# Side-chain swaps in a nanobody against a bacterial UPF0235 protein

The target was SAMN05660706_13121, a bacterial protein of the UPF0235 family. Its site combined a short stretch of strand with two helical segments and nearby loops, offering hydrophobic side chains, exposed backbone and a neighboring pair of opposite charges.

The target sequence, which may be a single domain of the protein: MLDIKEEKGGVTIKVRVQPRAAKNQVAGVMDGAVKVRLTAPPVDGAANKACCEFLAGLFGVPKSNVEIIHGLTGRNKTVRVAGVSAGLARDKLQG

The starting binder, a nanobody (VHH): AVQLQASGGGFVQPGGSLRLSCAASGFTVSSSWMNWFRQAPGKEREFVSEIRPYSDITYYADSVKGRFTISRDNSKNTVYLQMNSLRAEDTATYYCAKLEIDYSPFSFKWYWGQGTQVTVSS

Backbone model:
């Protein structure tokens, strides 16, 4: 079950990043986090940038609406997405 | 080819109403995520409303809840945005959009129509 916190003006989502993947994709949900595979290498900010761009692209919001608020140096991240409701996020991420 | 044609914009006084239409071709609106977005001058595009495929489940930005209603007419392959109690802050170019999501394997693509201008002014 995906752990999504609804906040004023947006949501907070737990994300598990897997870098150096063959393509960018959502790869399911584990332990309340959405698993996101990214082609970007696991180096300084590249994976973080790719994560934010992927999620912004999926939700149709500007990149500035997506911010990693915890986990900048690890694979387990807490991501804030402005302009999206929890129901909408869950429907798109889990189908 | 996927095509989306938004129409119905115009000038309206505060408190007024407008209905936007999005005529679709190249796909079936009932089986797609259908969306309205808007962009005011000097601002980034923002989400307005979305209707789920195969259901009447709808989502709205907080700024438009209770005033705007998204709907579709499957017989006309058309999506609507009914805008009531319009305010100056609703002035923007409104865009109709379709989101295609595949889950096996996961991928997505947005398709955008041209915008229609809504101006709310006394």
């Amino acid at each position: 079950m995906l752990d999504i916190k609804e906040e004023k003006g947006g949501v907070t989502i737990k994300v598990r990043v897997q870098p150096r993947a063959a393509k960018n994709q959502v790869a399911g949900v584990m332990d309340g986090a959405v698993k996101v595979r990214l082609t970007a290498p696991p180096v300084d900010g590249a994976a973080n940038k790719a994560c934010c761009e992927f999620l912004a692209g999926l939700f149709g919001v500007p990149k500035s609406n997506v911010e990693i608020i915890h986990g900048l140096t690890g694979r387990n991240k807490t991501v804030r997405v402005a302009g999206v409701s929890a129901g909408l996020a869950r429907d798109k991420l889990q189908g | 080819a996927v095509q989306l044609q938004a129409s119905g914009g115009g000038f309206v006084q505060p408190g007024g109403s407008l209905r936007l239409s999005c005529a679709a071709s190249g796909f079936t609106v009932s089986s797609s995520w259908m969306n309205w977005f808007r962009q005011a001058p000097g601002k980034e595009r923002e989400f307005v409303s979305e209707i789920r495929p195969y259901s009447d489940i709808t989502y709205y930005a907080d700024s438009v809840k209770g005033r705007f209603t998204i709907s579709r007419d499957n017989s006309k392959n058309t999506v609507y945005l009914q805008m009531n109690s319009l305010r100056a802050e609703d002035t923007a170019t409104y865009y109709c959009a379709k989101l295609e999501i595949d889950y096996s394997p996961f991928s997505f693509k947005w398709y955008w129509g041209q915008g229609t201008q809504v101006t709310v002014s006394s």

Residues are numbered sequentially along each chain, without an antibody numbering scheme. Every structure and binding effect described here was predicted by computation rather than measured.

In the starting model, the binder's CDR3 loop laid F106 and F108 against a hydrophobic patch around target F54 and L58. Binder W33, E50, R52, L99, I101 and Y103 gathered around the charged pair, target D91 and K92. Each candidate carried one or more swaps made on the running best and was compared with it.

## Candidate 1: Y59R

With Y59R in CDR2, computed binding went up. The tyrosine had rested against target G87 and L88 and hydrogen-bonded to D91. Arginine kept the L88 contact, touched target V84 and hydrogen-bonded to the backbone of target F59 and G83.

Its long reach and hydrogen-bond donors probably outweighed the cost of sitting near the like charge of target K92. Elsewhere, binder I101 gained contact with target L58 and binder Y103 with target Q94, while binder E44 lost its hydrogen bond to target S64 and binder R52 its packing against D91. This became the running best.

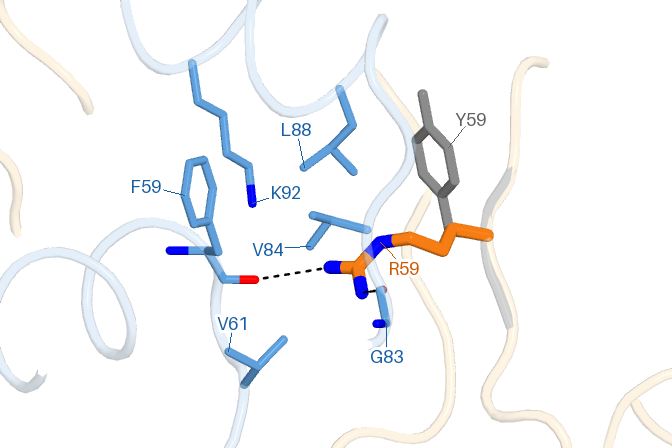
Y59R, with the old side chain in gray laid onto the new pose, the new one in orange, and target residues including F59, G83, L88 and K92 in blue. These views use one predicted model apiece and draw its polar contacts as dashes; the text goes by what most predictions agree on, which may be fewer bonds.

## Candidate 2: W33K

W33K in CDR1 was predicted to destabilize the complex severely. Tryptophan had lain against target D91 and K92, and the lysine variant had no reliable placement on the target. Trading a broad ring for a flexible positive chain may have both removed packing and repelled K92.

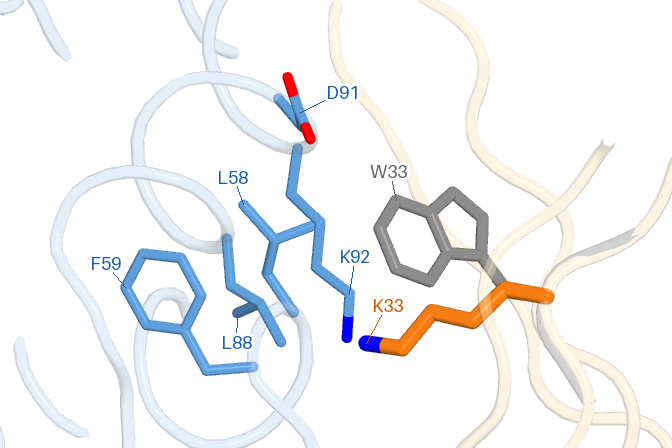
W33K laid onto the earlier pose, near target L88, D91 and K92.

## Candidate 3: W33N + Y103H + F106V

Computed binding fell sharply with W33N + Y103H + F106V. Binder W33 had covered the target's charged pair, Y103 had hydrogen-bonded to that pair's backbone, and F106 had nestled among target Q25, V26, F54 and L58. The model could not settle on a pose. All three replacements were smaller, so lost packing was a plausible cause, though no one swap could be singled out.

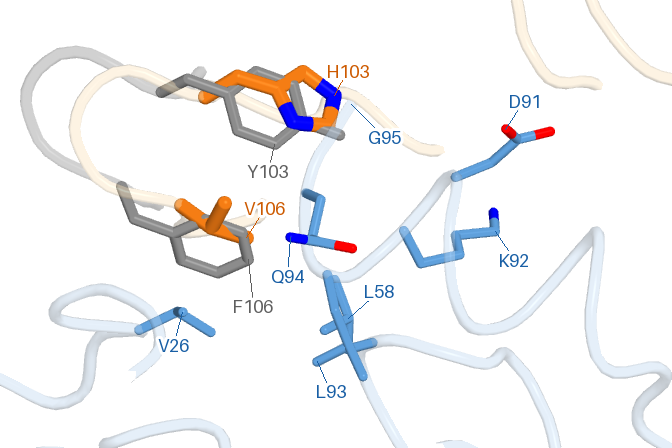
F106V and Y103H, with target V26, L58 and D91 through G95.

## Candidate 4: W33K + E50S + Y103V

W33K + E50S + Y103V sent computed binding far down. Serine removed the charge that let binder E50, in CDR2, form a salt bridge with target K92, and the other swaps removed aromatic rings touching that same lysine. No dependable pose emerged. W33K had already been very damaging alone, so this said little about its companions.

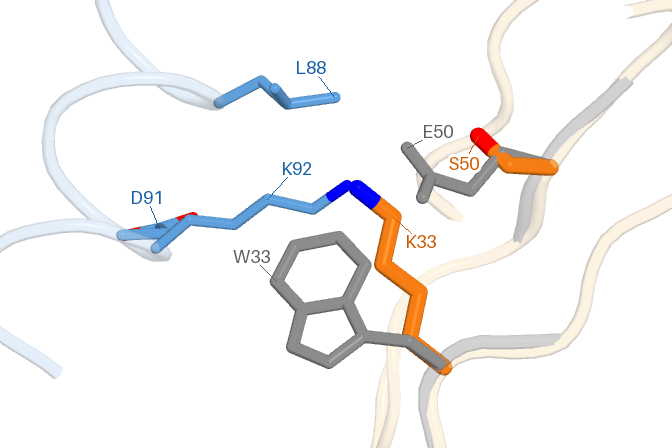
W33K and E50S superimposed on the earlier pose, beside target L88, D91 and K92.

## Candidate 5: R59S + L99W + I101E

The combination R59S + L99W + I101E was predicted to destabilize the complex greatly. In CDR3, L99 had touched target K92, and I101 both L58 and K92. The variant's placement was uncertain, leaving several possible causes: serine was probably too short for arginine's backbone hydrogen bonds, tryptophan may have crowded K92, and glutamate would have brought a charge next to hydrophobic L58.

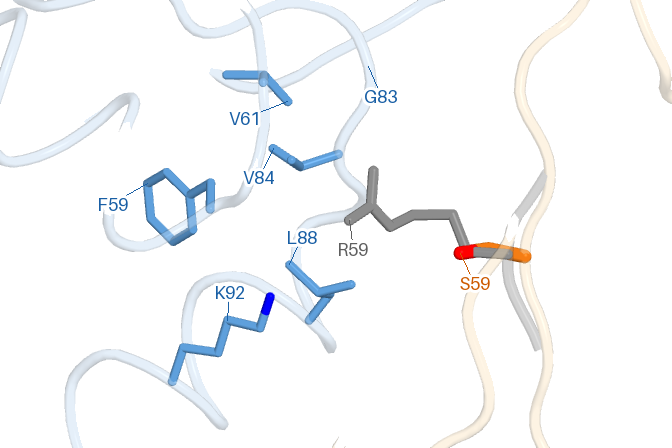
R59S laid onto the earlier pose, with target F59, G83, V84 and L88.

## Candidate 6: Y103D

Under Y103D in CDR3, computed binding dropped steeply. Tyrosine had stretched along target K92, Q94 and G95 while hydrogen-bonding to the backbone of D91 and K92. The aspartate variant yielded no trustworthy structure of the complex. A negative charge might seem suited to a nearby lysine, but the ring's reach and surface apparently mattered more.

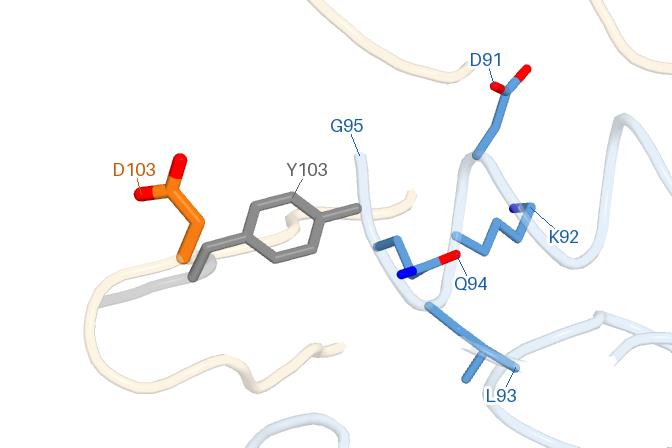
Y103D beside the target stretch from D91 to G95.

## Candidate 7: R59F + L99E + Y103H

A large fall in computed binding followed R59F + L99E + Y103H. Phenylalanine lacked arginine's donors for the backbone of target F59 and G83, glutamate replaced a hydrophobic neighbor of target K92, and histidine shortened the ring at binder position 103. Any of these could have contributed, and the pose was too uncertain to tell.

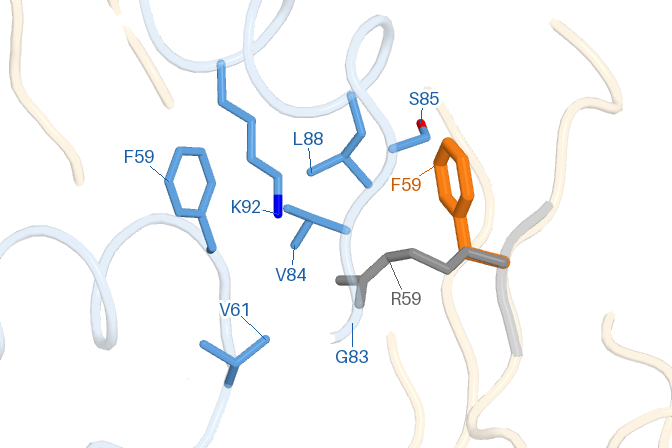
R59F overlaid on the earlier pose, near target F59, G83, V84 and L88.

## Candidate 8: E50R

E50R was predicted to destabilize the complex strongly. The binder's glutamate had formed a salt bridge with target K92, and with arginine the model found no convincing arrangement. The simplest reading was that attraction had turned into repulsion, although the extra bulk may also have hurt.

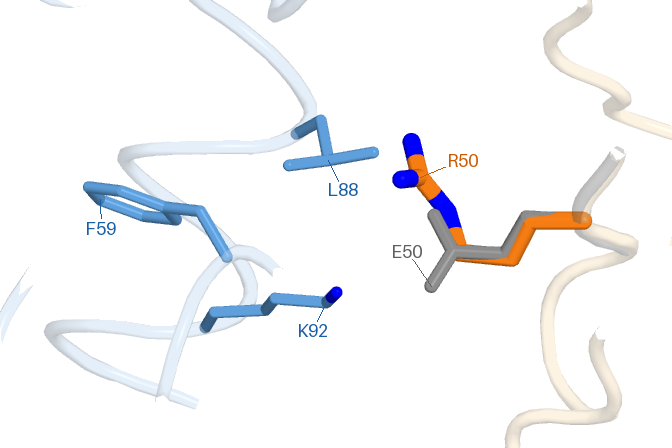
E50R laid onto the earlier pose, with target F59, L88 and K92.

## Candidate 9: F108L

With F108L in CDR3, computed binding went down by a wide margin. Phenylalanine had lain across target F54, G57 and L58, whereas leucine reached F54 and L58 but missed G57. Glycine leaves its backbone exposed, which a flat ring may cover better than a branched chain.

The neighbors shifted too. Binder I101 lost target L58, and binder F106 lost target Q25 and L58 while gaining L93. This suggested that F108 also helped position the loop.

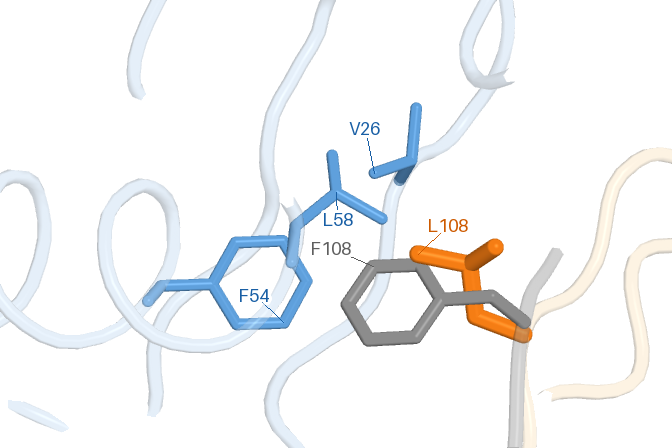
F108L with target V26, F54 and L58, the old binder laid onto the new pose.

## Candidate 10: W33F + R52L + F108M

Together, W33F + R52L + F108M lowered computed binding drastically. Leucine could not replace the salt bridge from binder R52, in CDR2, to target D91. The other swaps stayed hydrophobic but shrank the ring over the charged pair and removed the one over target G57. With no credible pose, the effects of charge and shape could not be separated.

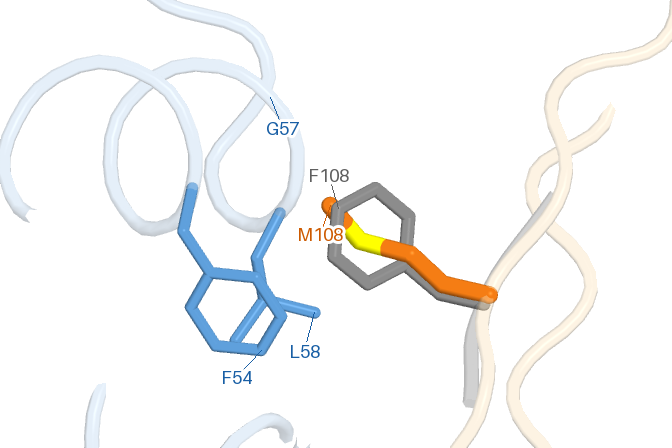
F108M superimposed on the earlier pose, against target F54, G57 and L58.

## Candidate 11: L99D + Y103I + F106Y

Major destabilization was predicted for L99D + Y103I + F106Y. The first two swaps replaced side chains that had fitted around target K92, and the third added a hydroxyl to the ring facing target V26, F54 and L58. Burying a polar group without a partner is costly, but the binder's position was unresolved, and losing Y103 could have been enough.

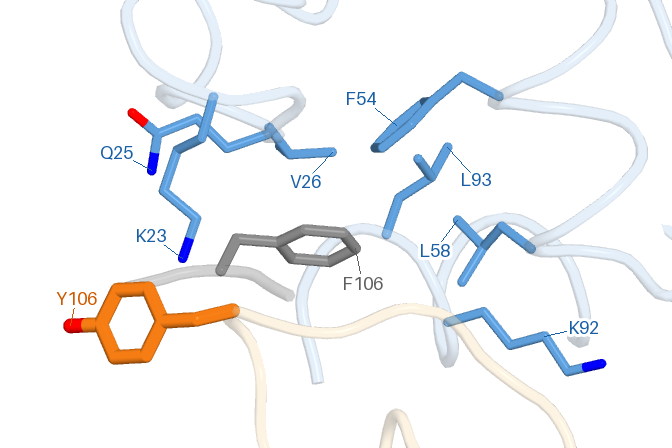
F106Y laid onto the earlier pose, among target Q25, V26, F54 and L58.

## Candidate 12: R59Y + P105S + K109A

Computed binding went far down with R59Y + P105S + K109A. The first swap undid the earlier gain at binder position 59. In CDR3, P105 had only grazed target K23 and Q25, and K109 had made no lasting contact. These contacts did not explain why the variant lacked a well-defined pose, though losing proline might have loosened the loop.

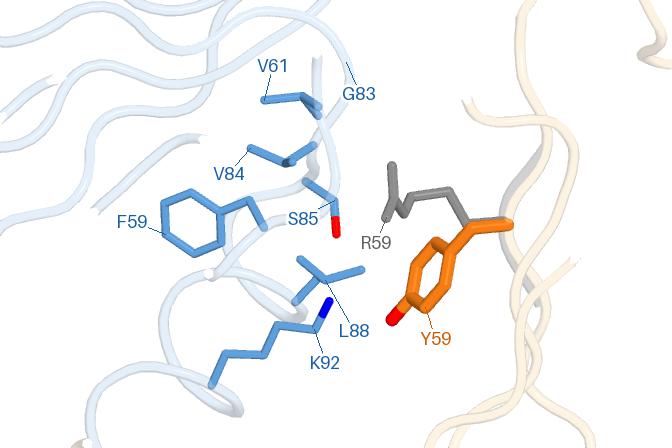
R59Y overlaid on the earlier pose, with target F59, G83, V84 and L88.

## Candidate 13: R52S + L99Y + P105N

R52S + L99Y + P105N was predicted to leave the complex much less stable. It removed the arginine paired with target D91, put a bulkier residue beside target K92 and took a rigid proline out of CDR3. The binder could not be placed reliably. The lost salt bridge was a reasonable suspect, but this candidate did not isolate it.

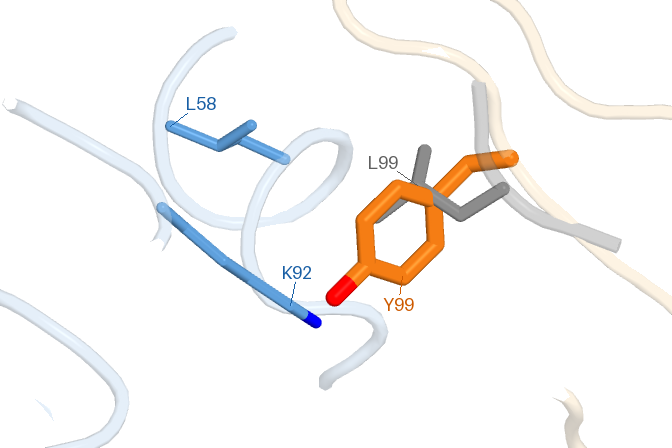
L99Y laid onto the earlier pose, next to target L58 and K92.

## Candidate 14: I101T

I101T brought computed binding down heavily. Isoleucine had spanned target L58 and K92, linking the hydrophobic patch to the charged pair, and the threonine variant had no clear docking position. Although similarly branched, threonine is shorter and more polar, so it probably filled that space poorly.

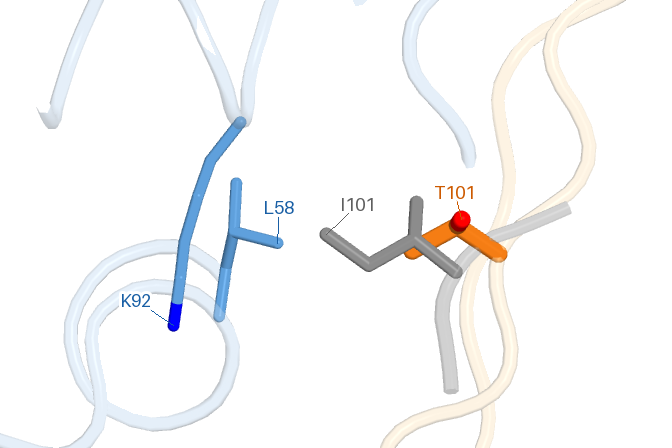
I101T with target L58 and K92.

## Candidate 15: S30R + E100D + F106L

With S30R + E100D + F106L, computed binding went up sharply. Binder positions 30, in CDR1, and 100, in CDR3, had no persistent target contact before or after. At position 106, leucine kept target V26 and F54, gave up Q25 and L58, reached G28 and formed a backbone-to-backbone hydrogen bond with V26.

Binder P105 also settled against target Q25 and binder Y103 against target L93, while framework F37 lost target G60. The smaller leucine may have let the loop approach the target's strand more closely, but the other swaps could have helped through charge or loop shape. All three joined Y59R in the new running best.

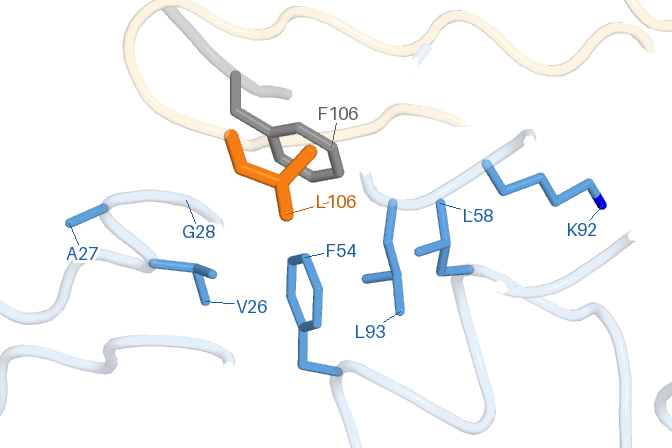
F106L with target V26, A27, G28, F54 and L58.

## Candidate 16: R52L

On its own, R52L was predicted to destabilize the complex severely. Arginine had both pressed against target D91 and formed a salt bridge with it, and the leucine variant gave no reliable pose. This single swap supported the idea that D91 needed a long, positively charged partner.

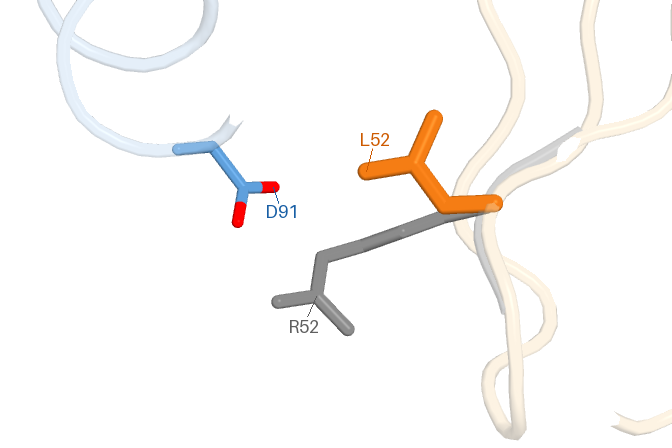
R52L laid onto the earlier pose, beside target D91.

## Candidate 17: Y103T

Computed binding plunged with Y103T. In the running best, tyrosine had lain along target K92 through G95 and hydrogen-bonded to the backbone of D91, K92 and G95. Threonine made no consistent contact with the target. It still carried a hydroxyl, but apparently on too short a side chain to reach.

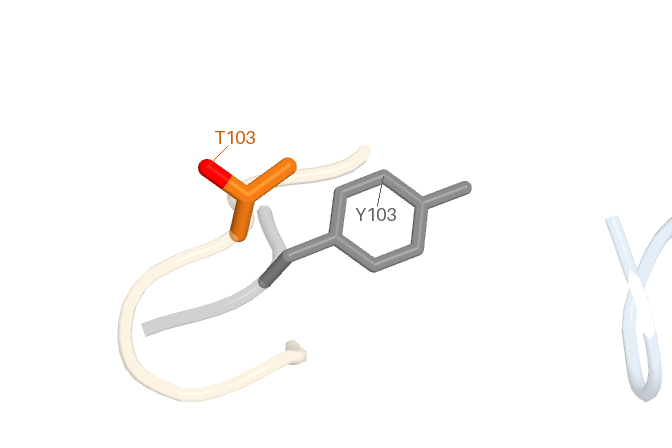
Y103T with the old binder laid onto the new pose and no target residue near enough to draw.

## Candidate 18: R52H

The swap R52H caused a large drop in computed binding. Histidine only brushed target L88 and D91, and arginine's salt bridge to D91 was gone. Being shorter and mostly uncharged at neutral pH, histidine probably lacked the same reach and charge that leucine had lacked.

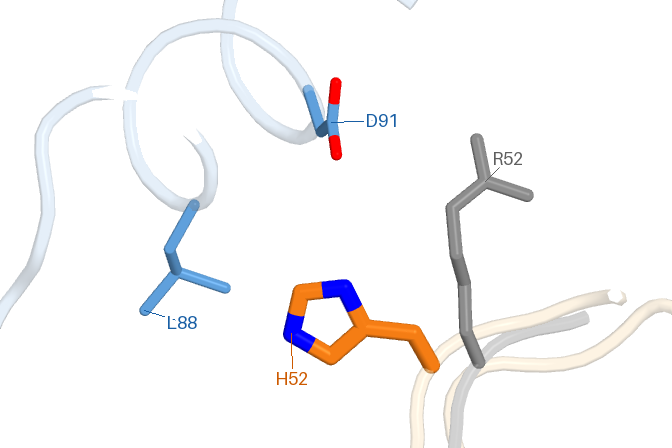
R52H near target L88 and D91.

## Candidate 19: E50I + L106F + F108M

E50I + L106F + F108M was predicted to destabilize the complex greatly. Isoleucine removed the charge paired with target K92, phenylalanine replaced the leucine whose backbone had bonded to target V26, and methionine replaced the ring over target F54, G57 and L58. No firm pose emerged. Earlier candidates cast suspicion on each swap, but their shares remained unknown.

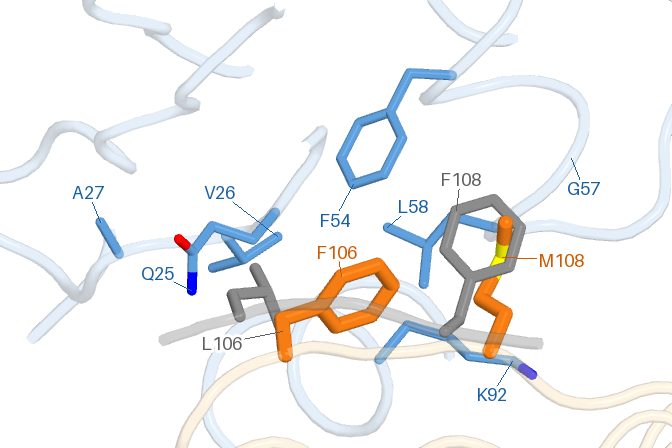
L106F and F108M, with target V26, F54, G57 and L58.

## The best design

Candidate 15 was the best overall, carrying S30R + Y59R + E100D + F106L relative to the start. Its computed binding was far above that of the starting nanobody, and its interface was predicted with confidence.

Its sequence: AVQLQASGGGFVQPGGSLRLSCAASGFTVRSSWMNWFRQAPGKEREFVSEIRPYSDITRYADSVKGRFTISRDNSKNTVYLQMNSLRAEDTATYYCAKLDIDYSPLSFKWYWGQGTQVTVSS

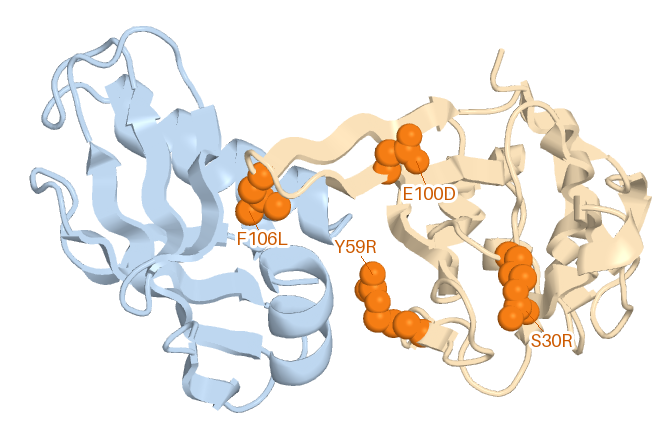
The whole final complex, with the target in pale blue, the binder in pale orange and the side chains that differ from the start as orange spheres.

## What this target wants from a binder

The predictions favored complementary charges at the target's charged pair: binder E50 for target K92, and binder R52 for target D91. Around those salt bridges they favored nonpolar cover from the binder's broad W33 ring and aliphatic L99 and I101, although L99 was never changed alone.

They also favored reaching the target's backbone. A long donor, arginine, suited binder position 59 by bonding to target F59, while tyrosine at 103 supplied both a ring and hydrogen bonding along target D91 to G95. Binder W110, which was never varied, bonded to the backbone of target G57.

At the hydrophobic patch, the preferred binder residues were a flat phenylalanine at 108 and a leucine at 106 against the target's strand, with the caveat that leucine arrived alongside two other swaps.

The predictions argued against positive charge at binder positions 33 and 50, shorter uncharged residues at 52, a small polar residue at 101, short side chains at 103 and loss of the ring at 108. Even mild-looking swaps such as I101T and F108L carried large predicted costs, so shape appeared to matter along with chemical class.